# Tuning a minibinder against a nucleotidyltransferase family protein

The target is a nucleotidyltransferase family protein from Pseudomonadota. The site combines its N-terminal tail, neighbouring helical surfaces and a strand, mixing hydrophobic side chains with charged ones and exposed backbone.

Target sequence: MSSLPMLLILAAGSGSRFLASGGASHKLAARIGDASVLEHAIRNAEESGLQWHVVNTGEGGPGMGDSIAAGVRATASGNGWLVIPGDLPLVRPRSLVRVASALALATDHDVVVPRFHGMQGHPVGFVQGLREQLLALSGDKGASSVVRAARERHRVLDLELDDEGIVTDVDTVDDLRHAEALWRSRTGASSG

The starting minibinder has 63 residues and meets the site with its first two helices and an N-terminal loop.

Starting sequence: NEDSEGRFDLSGMSEEEKRKFFRKLWKGLKGLSKELIRKQASMLFSPEDAEEFMKAAEEFAAE

Modelled complex:
């Protein structure tokens, strides 16, 4: 039986901060090169080889915690979950696999939190044993209570990754411009 | 170039430790096609270590 976790991509938010900052559409539909923010996230998930599931608007209650619970409920029991908001278009497939592997090899941790230059990023990994705690989530704090409880038990692995993409989320038009600049630097786009 | 890291560093492991690590990883991957296992290994290891893992994985599958 595979010990690789399921990757949940959270796409249920309204994107109101992006619109308020002058964005013309939902932030997940905003374009970077030839694809939307969400399309980039899905491409990265597909390239990783992990199983993945998109949690859309209307799947559960209105908050990020509700979305995580809905995603866990909708996916077959397996070997835990990786959770990533759909507004991170530049997380490298290698970073997804690295977090998944750290979780699958776990003997002394229940949660994997990736970091870039000390900043907490995504995806966050949760072992299968936390299923009930994830199913109990609601509201707009995501899984922070589950991570905090695991830290109190000294069961969190903080995993340093050299991937700025894990902290490059798109919430405003300025964020989109930053994400586009990072994308261009990685692709070597000469026409830039 | 700044996003090439994240690979496992095996340089401090004995041959016994490395083989145990490969076996644990292989157990997590063995339900996947050989092609997909190779893709995962290429993301986790240097080319040299990935080849070593794939060789070990074939041995584990034959056990």
């Amino acid at each position: 039986m595979s010990s690789l976790p399921m990757l949940l991509i959270l796409a249920a938010g309204s994107g109101s901060r992006f619109l308020a900052s002058g964005g013309a559409s939902h932030k997940l539909a905003a374009r970077i090169g030839d694809a939307s923010v969400l399309e980039h996230a899905i491409r990265n998930a597909e390239e990783s080889g992990l199983q993945w599931h998109v949690v859309n608007t209307g799947e559960g209650g209105p908050g990020m915690g509700d979305s995580i619970a809905a995603g866990v409920r909708a996916t077959a029991s397996g070997n835990g979950w990786l959770v990533i908001p759909g507004d991170l278009p530049l997380v490298r497939p290698r970073s997804l696999v690295r977090v998944a592997s750290a979780l699958a090899l776990a003997t002394d941790h229940d949660v994997v939190v990736p970091r870039f230059h000390g900043m907490q990023g995504h995806p966050v990994g949760f072992v299968q044993g936390l299923r009930e705690q994830l199913l109990a989530l609601s509201g707009d704090k995501g899984a922070s209570s589950v991570v905090r409880a695991a830290r109190e038990r000294h069961r969190v692995l903080d995993l340093e990754l050299d991937d700025e993409g894990i902290v490059t989320d798109v919430d405003t038009v300025d964020d989109l411009r930053h994400a586009e600049a990072l994308w261009r630097s990685r692709t070597g786009a000469s026409s830039g | 170039n700044e996003d090439s890291e994240g690979r496992f560093d095996l340089s401090g492991m004995s041959e016994e430790e490395k083989r145990k690590f490969f076996r644990k990883l292989w157990k997590g991957l063995k339900g996947l096609s050989k092609e997909l296992i190779r893709k995962q290994a290429s993301m986790l290891f240097s080319p040299e270590d990935a080849e070593e893992f794939m060789k070990a994985a074939e041995e584990f599958a034959a056990e």

All structures and binding outcomes here are computed predictions, with no experimental measurements behind them. Each trial makes a mutation in the parent, meaning the best design so far.

## Trial 1: M43W

Binder M43, in helix 2, rests against target S48, P93, R94 and V97. Can the M43W variant out-bind the parent?

Yes, it is predicted to, and it becomes the new parent. W43 touches the same residues, while binder K24 gains a hydrogen bond to the backbone of target L105. The broad indole ring probably covers the proline and valine more fully than a slender methionine does.

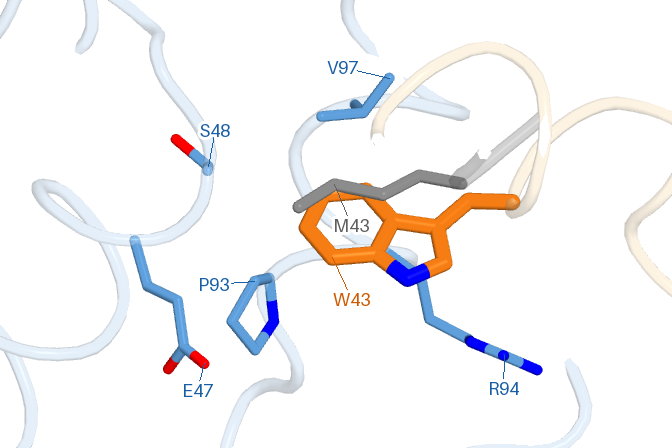
M43W beside target E47, S48, P93, R94 and V97, with the old side chain gray, the new one orange and target residues blue. Throughout, dashed lines are the polar contacts of just the one model drawn; only those that persist from model to model count as bonds in the text.

## Trial 2: G31V

Binder G31, in the loop between helices 1 and 2, only grazes target M1 and S2. Will G31V let the binder engage the target more strongly?

No, far less strongly, according to the prediction. The variant cannot be placed reliably on the target. Glycine allows backbone angles that branched valine resists, so the mutation may distort the loop or crowd the target's tail.

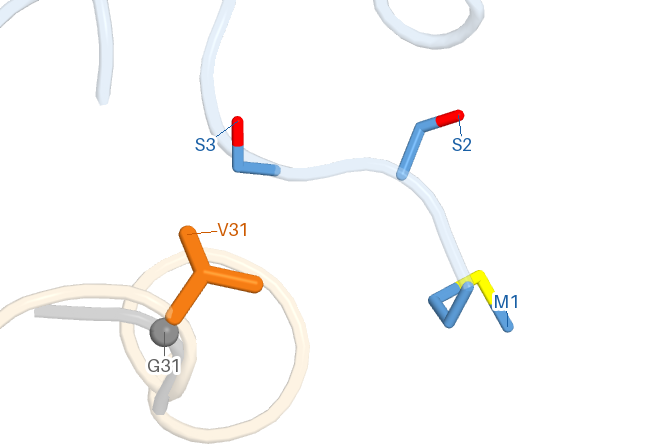
G31V beside target M1, S2 and S3.

## Trial 3: K27Y

Binder K27, in helix 1, hydrogen-bonds to target S3 through its backbone. Would ordering K27Y give you a better binder than you have now?

No, the prediction is an equivalent binder, so the parent stays. Y27 keeps the bond, which plausibly needs no particular side chain. The bond from binder K24 to target L105 disappears at no evident cost.

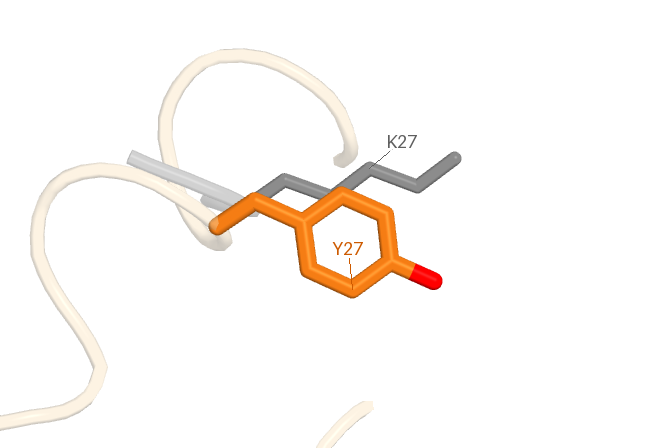
K27Y, with no target residue near enough to be drawn.

## Trial 4: K39T

Binder K39, in helix 2, makes only glancing contact with target E47. If you try K39T, what outcome for binding do you anticipate?

Essentially no change is predicted, and K39 stays. T39 has no lasting contact with the target. Although lysine and glutamate carry opposite charges, this loose pairing seems to contribute little.

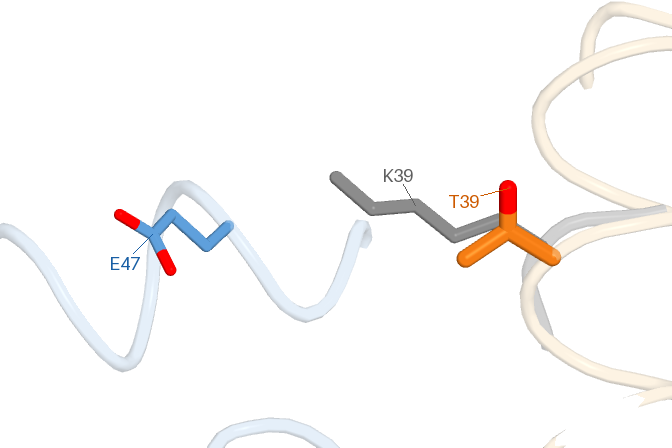
K39T beside target E47.

## Trial 5: L36R

Binder L36, in helix 2, brushes target G49. Can the L36R variant out-bind the parent?

No, it is predicted to fall short. No dependable bound arrangement emerges, and the light original contact hardly explains the loss. Leucine may support the binder's own packing, or the space may be too confined for a long, charged arginine.

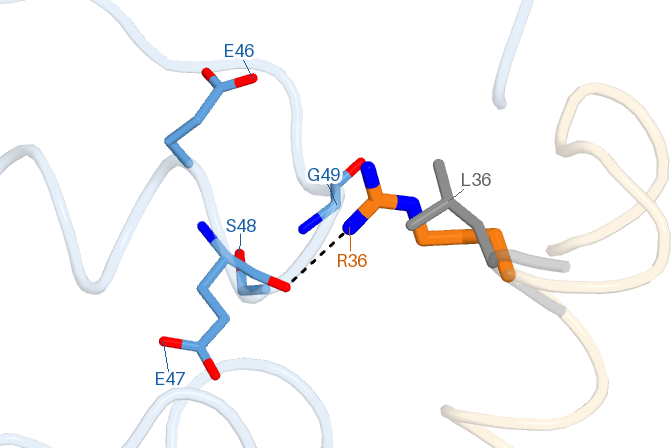
L36R beside target E46, E47, S48 and G49.

## Trial 6: L32F

Binder L32, in the loop between the helices, lightly touches target S2 and G49. Will L32F let the binder engage the target more strongly?

No, the modelled binding is weaker, and the variant's position on the target is uncertain. Both side chains are hydrophobic, so shape is the likelier cause: a rigid ring may not fit where leucine does.

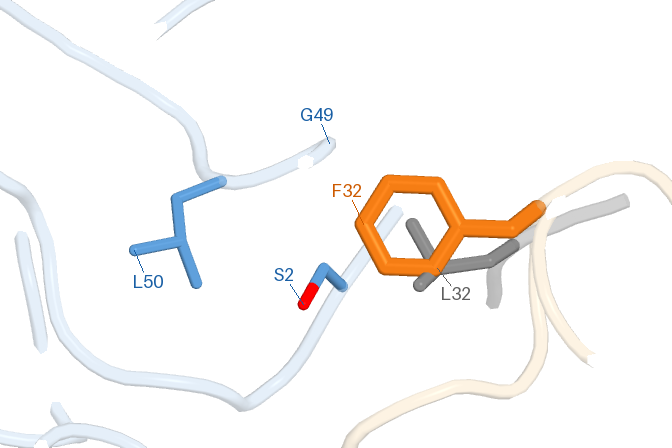
L32F beside target S2, G49 and L50.

## Trial 7: W43K

Binder W43 lies across target S48, P93, R94 and V97. Would ordering W43K give you a better binder?

No, the prediction is a far worse binder, with no trustworthy complex to inspect. Lysine has a long carbon chain, but it lacks the ring's area and probably brings a positive charge unfavorably close to target R94.

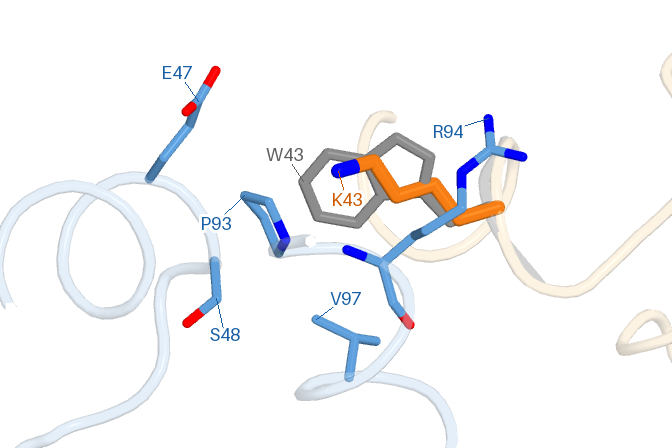
W43K superimposed on the parent's pose, with target E47, S48, P93, R94 and V97.

## Trial 8: W43H

W43H puts a different aromatic ring where binder W43 meets the target patch around P93 and V97. What outcome for binding do you anticipate?

A large decline is predicted, and the binder has no convincing placement. Histidine is smaller and more polar than tryptophan, which suggests that this patch needs hydrophobic area and that aromatic character alone is not enough.

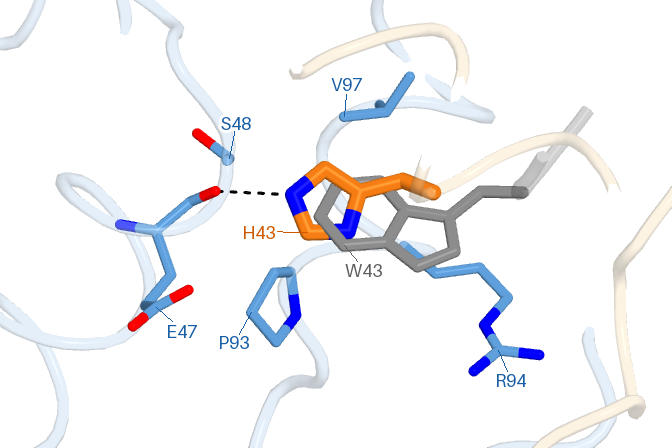
W43H beside target E47, S48, P93, R94 and V97.

## Trial 9: Q40D

Binder Q40, in helix 2, hydrogen-bonds to the backbone of target S48 and leans on target V97. Can the Q40D variant out-bind the parent?

No, it ties in the prediction, so Q40 stays. D40 still touches V97 but loses the bond, as expected of a shorter side chain with no amide to donate it. Elsewhere, binder D3 is no longer close to the similarly negative target D162. Either the bond is worth little or reduced repulsion offsets its loss.

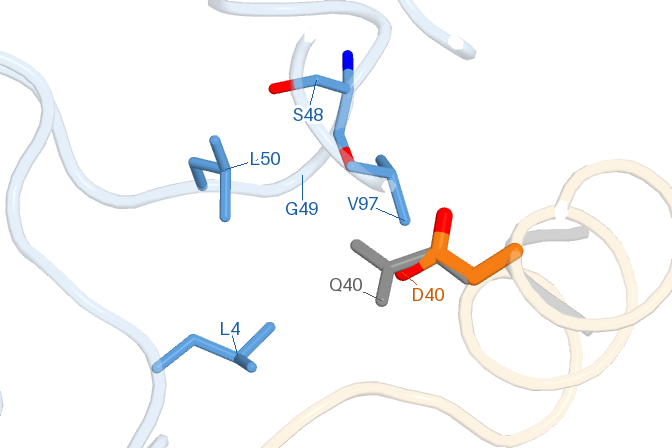
Q40D beside target L4, S48, G49, L50 and V97.

## Trial 10: L44T

Binder L44, in helix 2, nestles against V97, R98 and S101 on a target helix. Will L44T let the binder engage the target more strongly?

No, computed binding is far weaker, and no reliable docking remains. Threonine is shorter, more polar and less suited to helices, so it probably leaves a gap beside binder W43 and may unsettle helix 2.

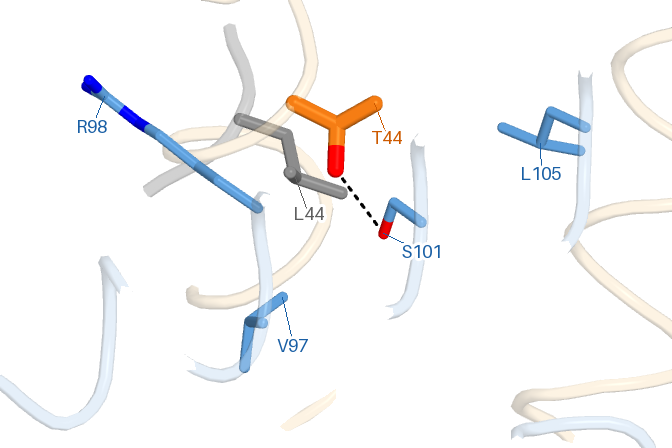
L44T beside target V97, R98, S101 and L105.

## Trial 11: E2Y

Binder E2, in the N-terminal loop, has no persistent contact with the target. Would ordering E2Y give you a better binder than you have now?

Yes, a far better one by prediction, and E2Y joins M43W in the parent. Y2 settles onto target A102, L157 and L159, a hydrophobic patch that suits a ring much better than a carboxylate.

Nearby contacts shift too. Binder G6 now forms a backbone-to-backbone hydrogen bond with target E160, while binder E5 takes over its backbone bond to target R98. Binder D3 leaves target D162, and binder R7 trades one positive neighbour, target R94, for another, R98. The tyrosine likely anchors a loose end and draws the loop along the target's strand.

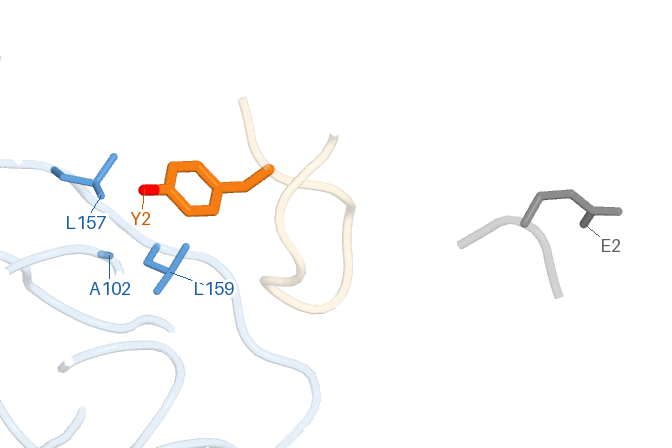
E2Y with the two binders superimposed, beside target A102, L157 and L159.

## Trial 12: Y2W

Binder Y2 now sits on target A102, L157 and L159. If you try Y2W, what outcome for binding do you anticipate?

A steep decline is predicted. W2 keeps A102 and L159 but loses L157. Binder G6 gives up its bond with target E160 and returns to target R98, and binder E5 moves away from the like charge of target D162. The larger ring seems to fit poorly and displace the loop, outweighing any relief from repulsion.

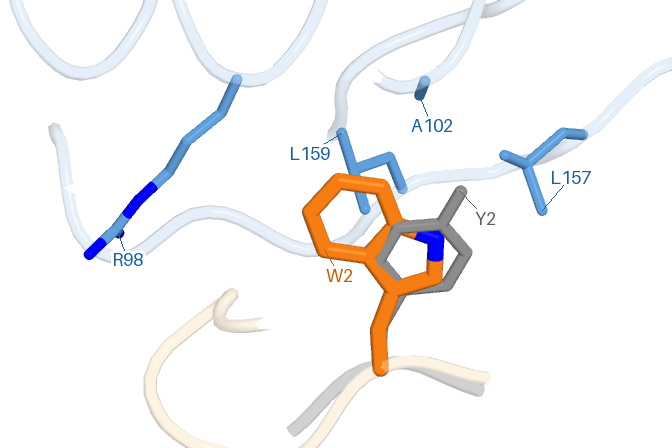
Y2W beside target R98, A102, L157 and L159.

## Trial 13: K24W

Binder K24, in helix 1, lies against target L105. Can the K24W variant out-bind the parent?

No, it is predicted to fall far short, without a well-defined bound position. A neighbouring leucine does not guarantee room for a large hydrophobic group. Lysine can bend toward solvent, whereas a rigid indole may wedge the surfaces apart.

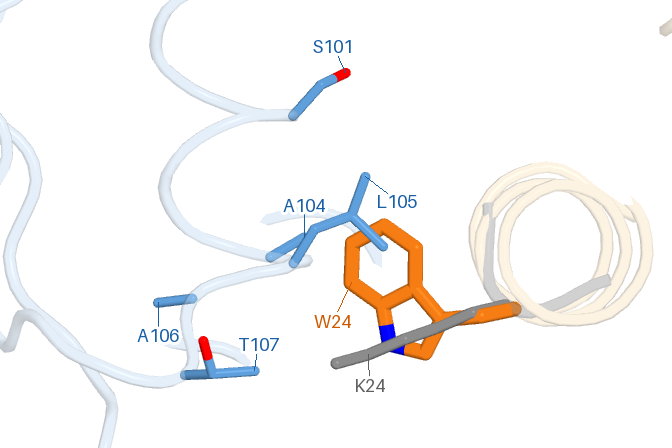
K24W superimposed on the parent's pose, with target S101, A104, L105, A106 and T107.

## Trial 14: G28K

Binder G28, in helix 1, uses its backbone to hydrogen-bond with target S2 and with the backbone of target S3. Will G28K let the binder engage the target more strongly?

Yes, far more strongly in the prediction, and G28K is carried forward. K28 keeps the S3 bond and reaches target A104, while the S2 bond and the contact between binder K24 and target L105 are lost. Lysine's carbon chain probably adds useful packing, and replacing glycine may also steady the helix.

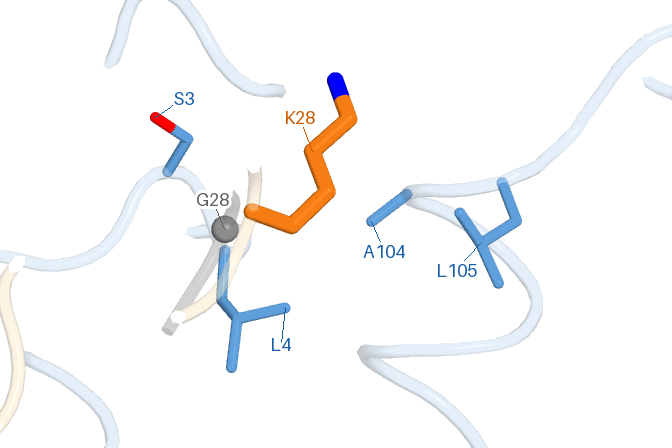
G28K beside target S3, L4, A104 and L105.

## Trial 15: W43K

In the parent that carries Y2 and K28, binder W43 still covers target S48, P93, R94 and V97, and its backbone hydrogen-bonds to target R98. Would ordering W43K now give you a better binder?

No, a far worse binder is again predicted, with no credible placement. The gains elsewhere apparently cannot make up for a charged side chain on this patch.

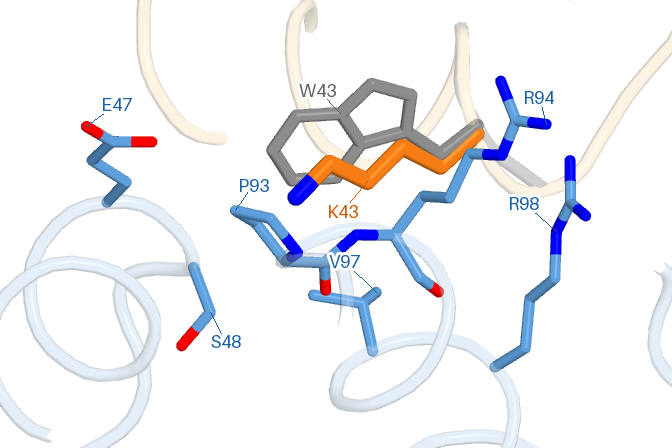
W43K superimposed on the parent's pose, with target E47, S48, P93, R94, V97 and R98.

## Trial 16: S4K

Binder S4, in the N-terminal loop, just skims target E160. If you try S4K, what do you expect for binding?

Essentially no change is computed, so S4 stays. K4 makes only faint contact with target E160, L161 and D162. The charges are complementary, but an exposed, mobile lysine probably gains little from them without a steady salt bridge.

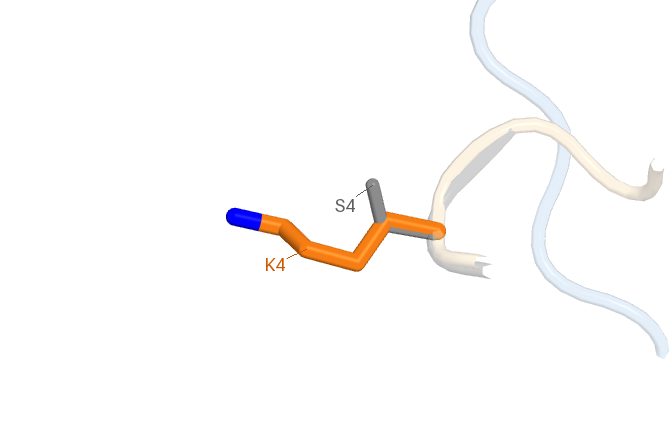
S4K, with no target residue near enough to be drawn.

## Trial 17: W43I

W43I puts a branched hydrophobic side chain where binder W43 meets target S48, P93, R94, V97 and R98. Can this variant out-bind the parent?

No, it is predicted to fall far short, and its bound arrangement is uncertain. Isoleucine probably lacks the reach to span the patch. Together with methionine, lysine and histidine, it suggests that the position needs both breadth and hydrophobicity.

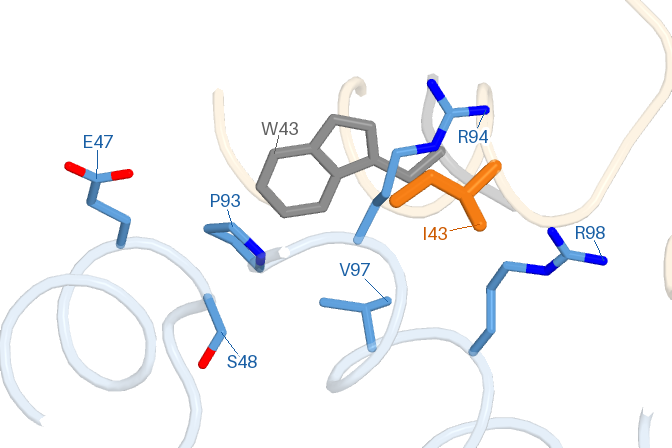
W43I beside target E47, S48, P93, R94, V97 and R98.

## The design with E2Y, G28K and M43W

The best design overall is the one from trial 14, carrying E2Y, G28K and M43W. It is predicted to bind far better than the start, and its interface is modelled with confidence.

Final sequence: NYDSEGRFDLSGMSEEEKRKFFRKLWKKLKGLSKELIRKQASWLFSPEDAEEFMKAAEEFAAE

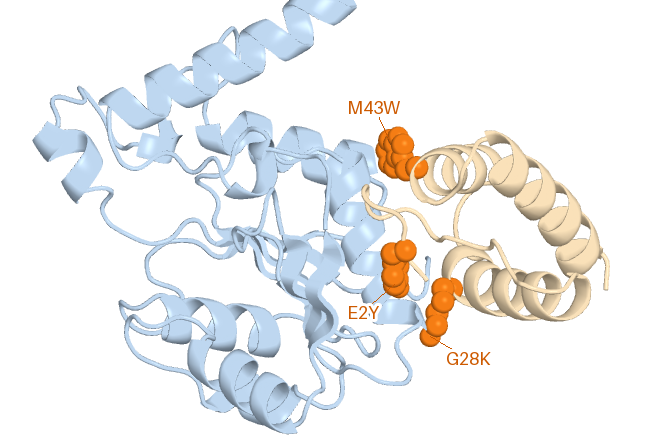
The whole final complex, with the target pale blue, the binder pale orange and the side chains that differ from the start as orange spheres.

## What this target wants from a binder

The predictions favor well-fitted hydrophobic anchors. Binder W43 and L44 cover the target surface around P93, V97 and S101, where smaller or more polar replacements fare much worse. Binder Y2 covers target A102, L157 and L159, where tyrosine does far better than glutamate or the bulkier tryptophan.

They also favor lysine over glycine at binder position 28, which holds the backbone bond with target S3 while reaching target A104. Nearby, the binder does best keeping G31, L32 and L36, so avoid valine, phenylalanine and arginine at those respective positions, along with tryptophan at 24.

Binder positions 4, 27, 39 and 40 accept the mutations tried with little predicted effect. The predictions reward side chains that match the shape of the target's hydrophobic patches more than loose charge pairs at the rim.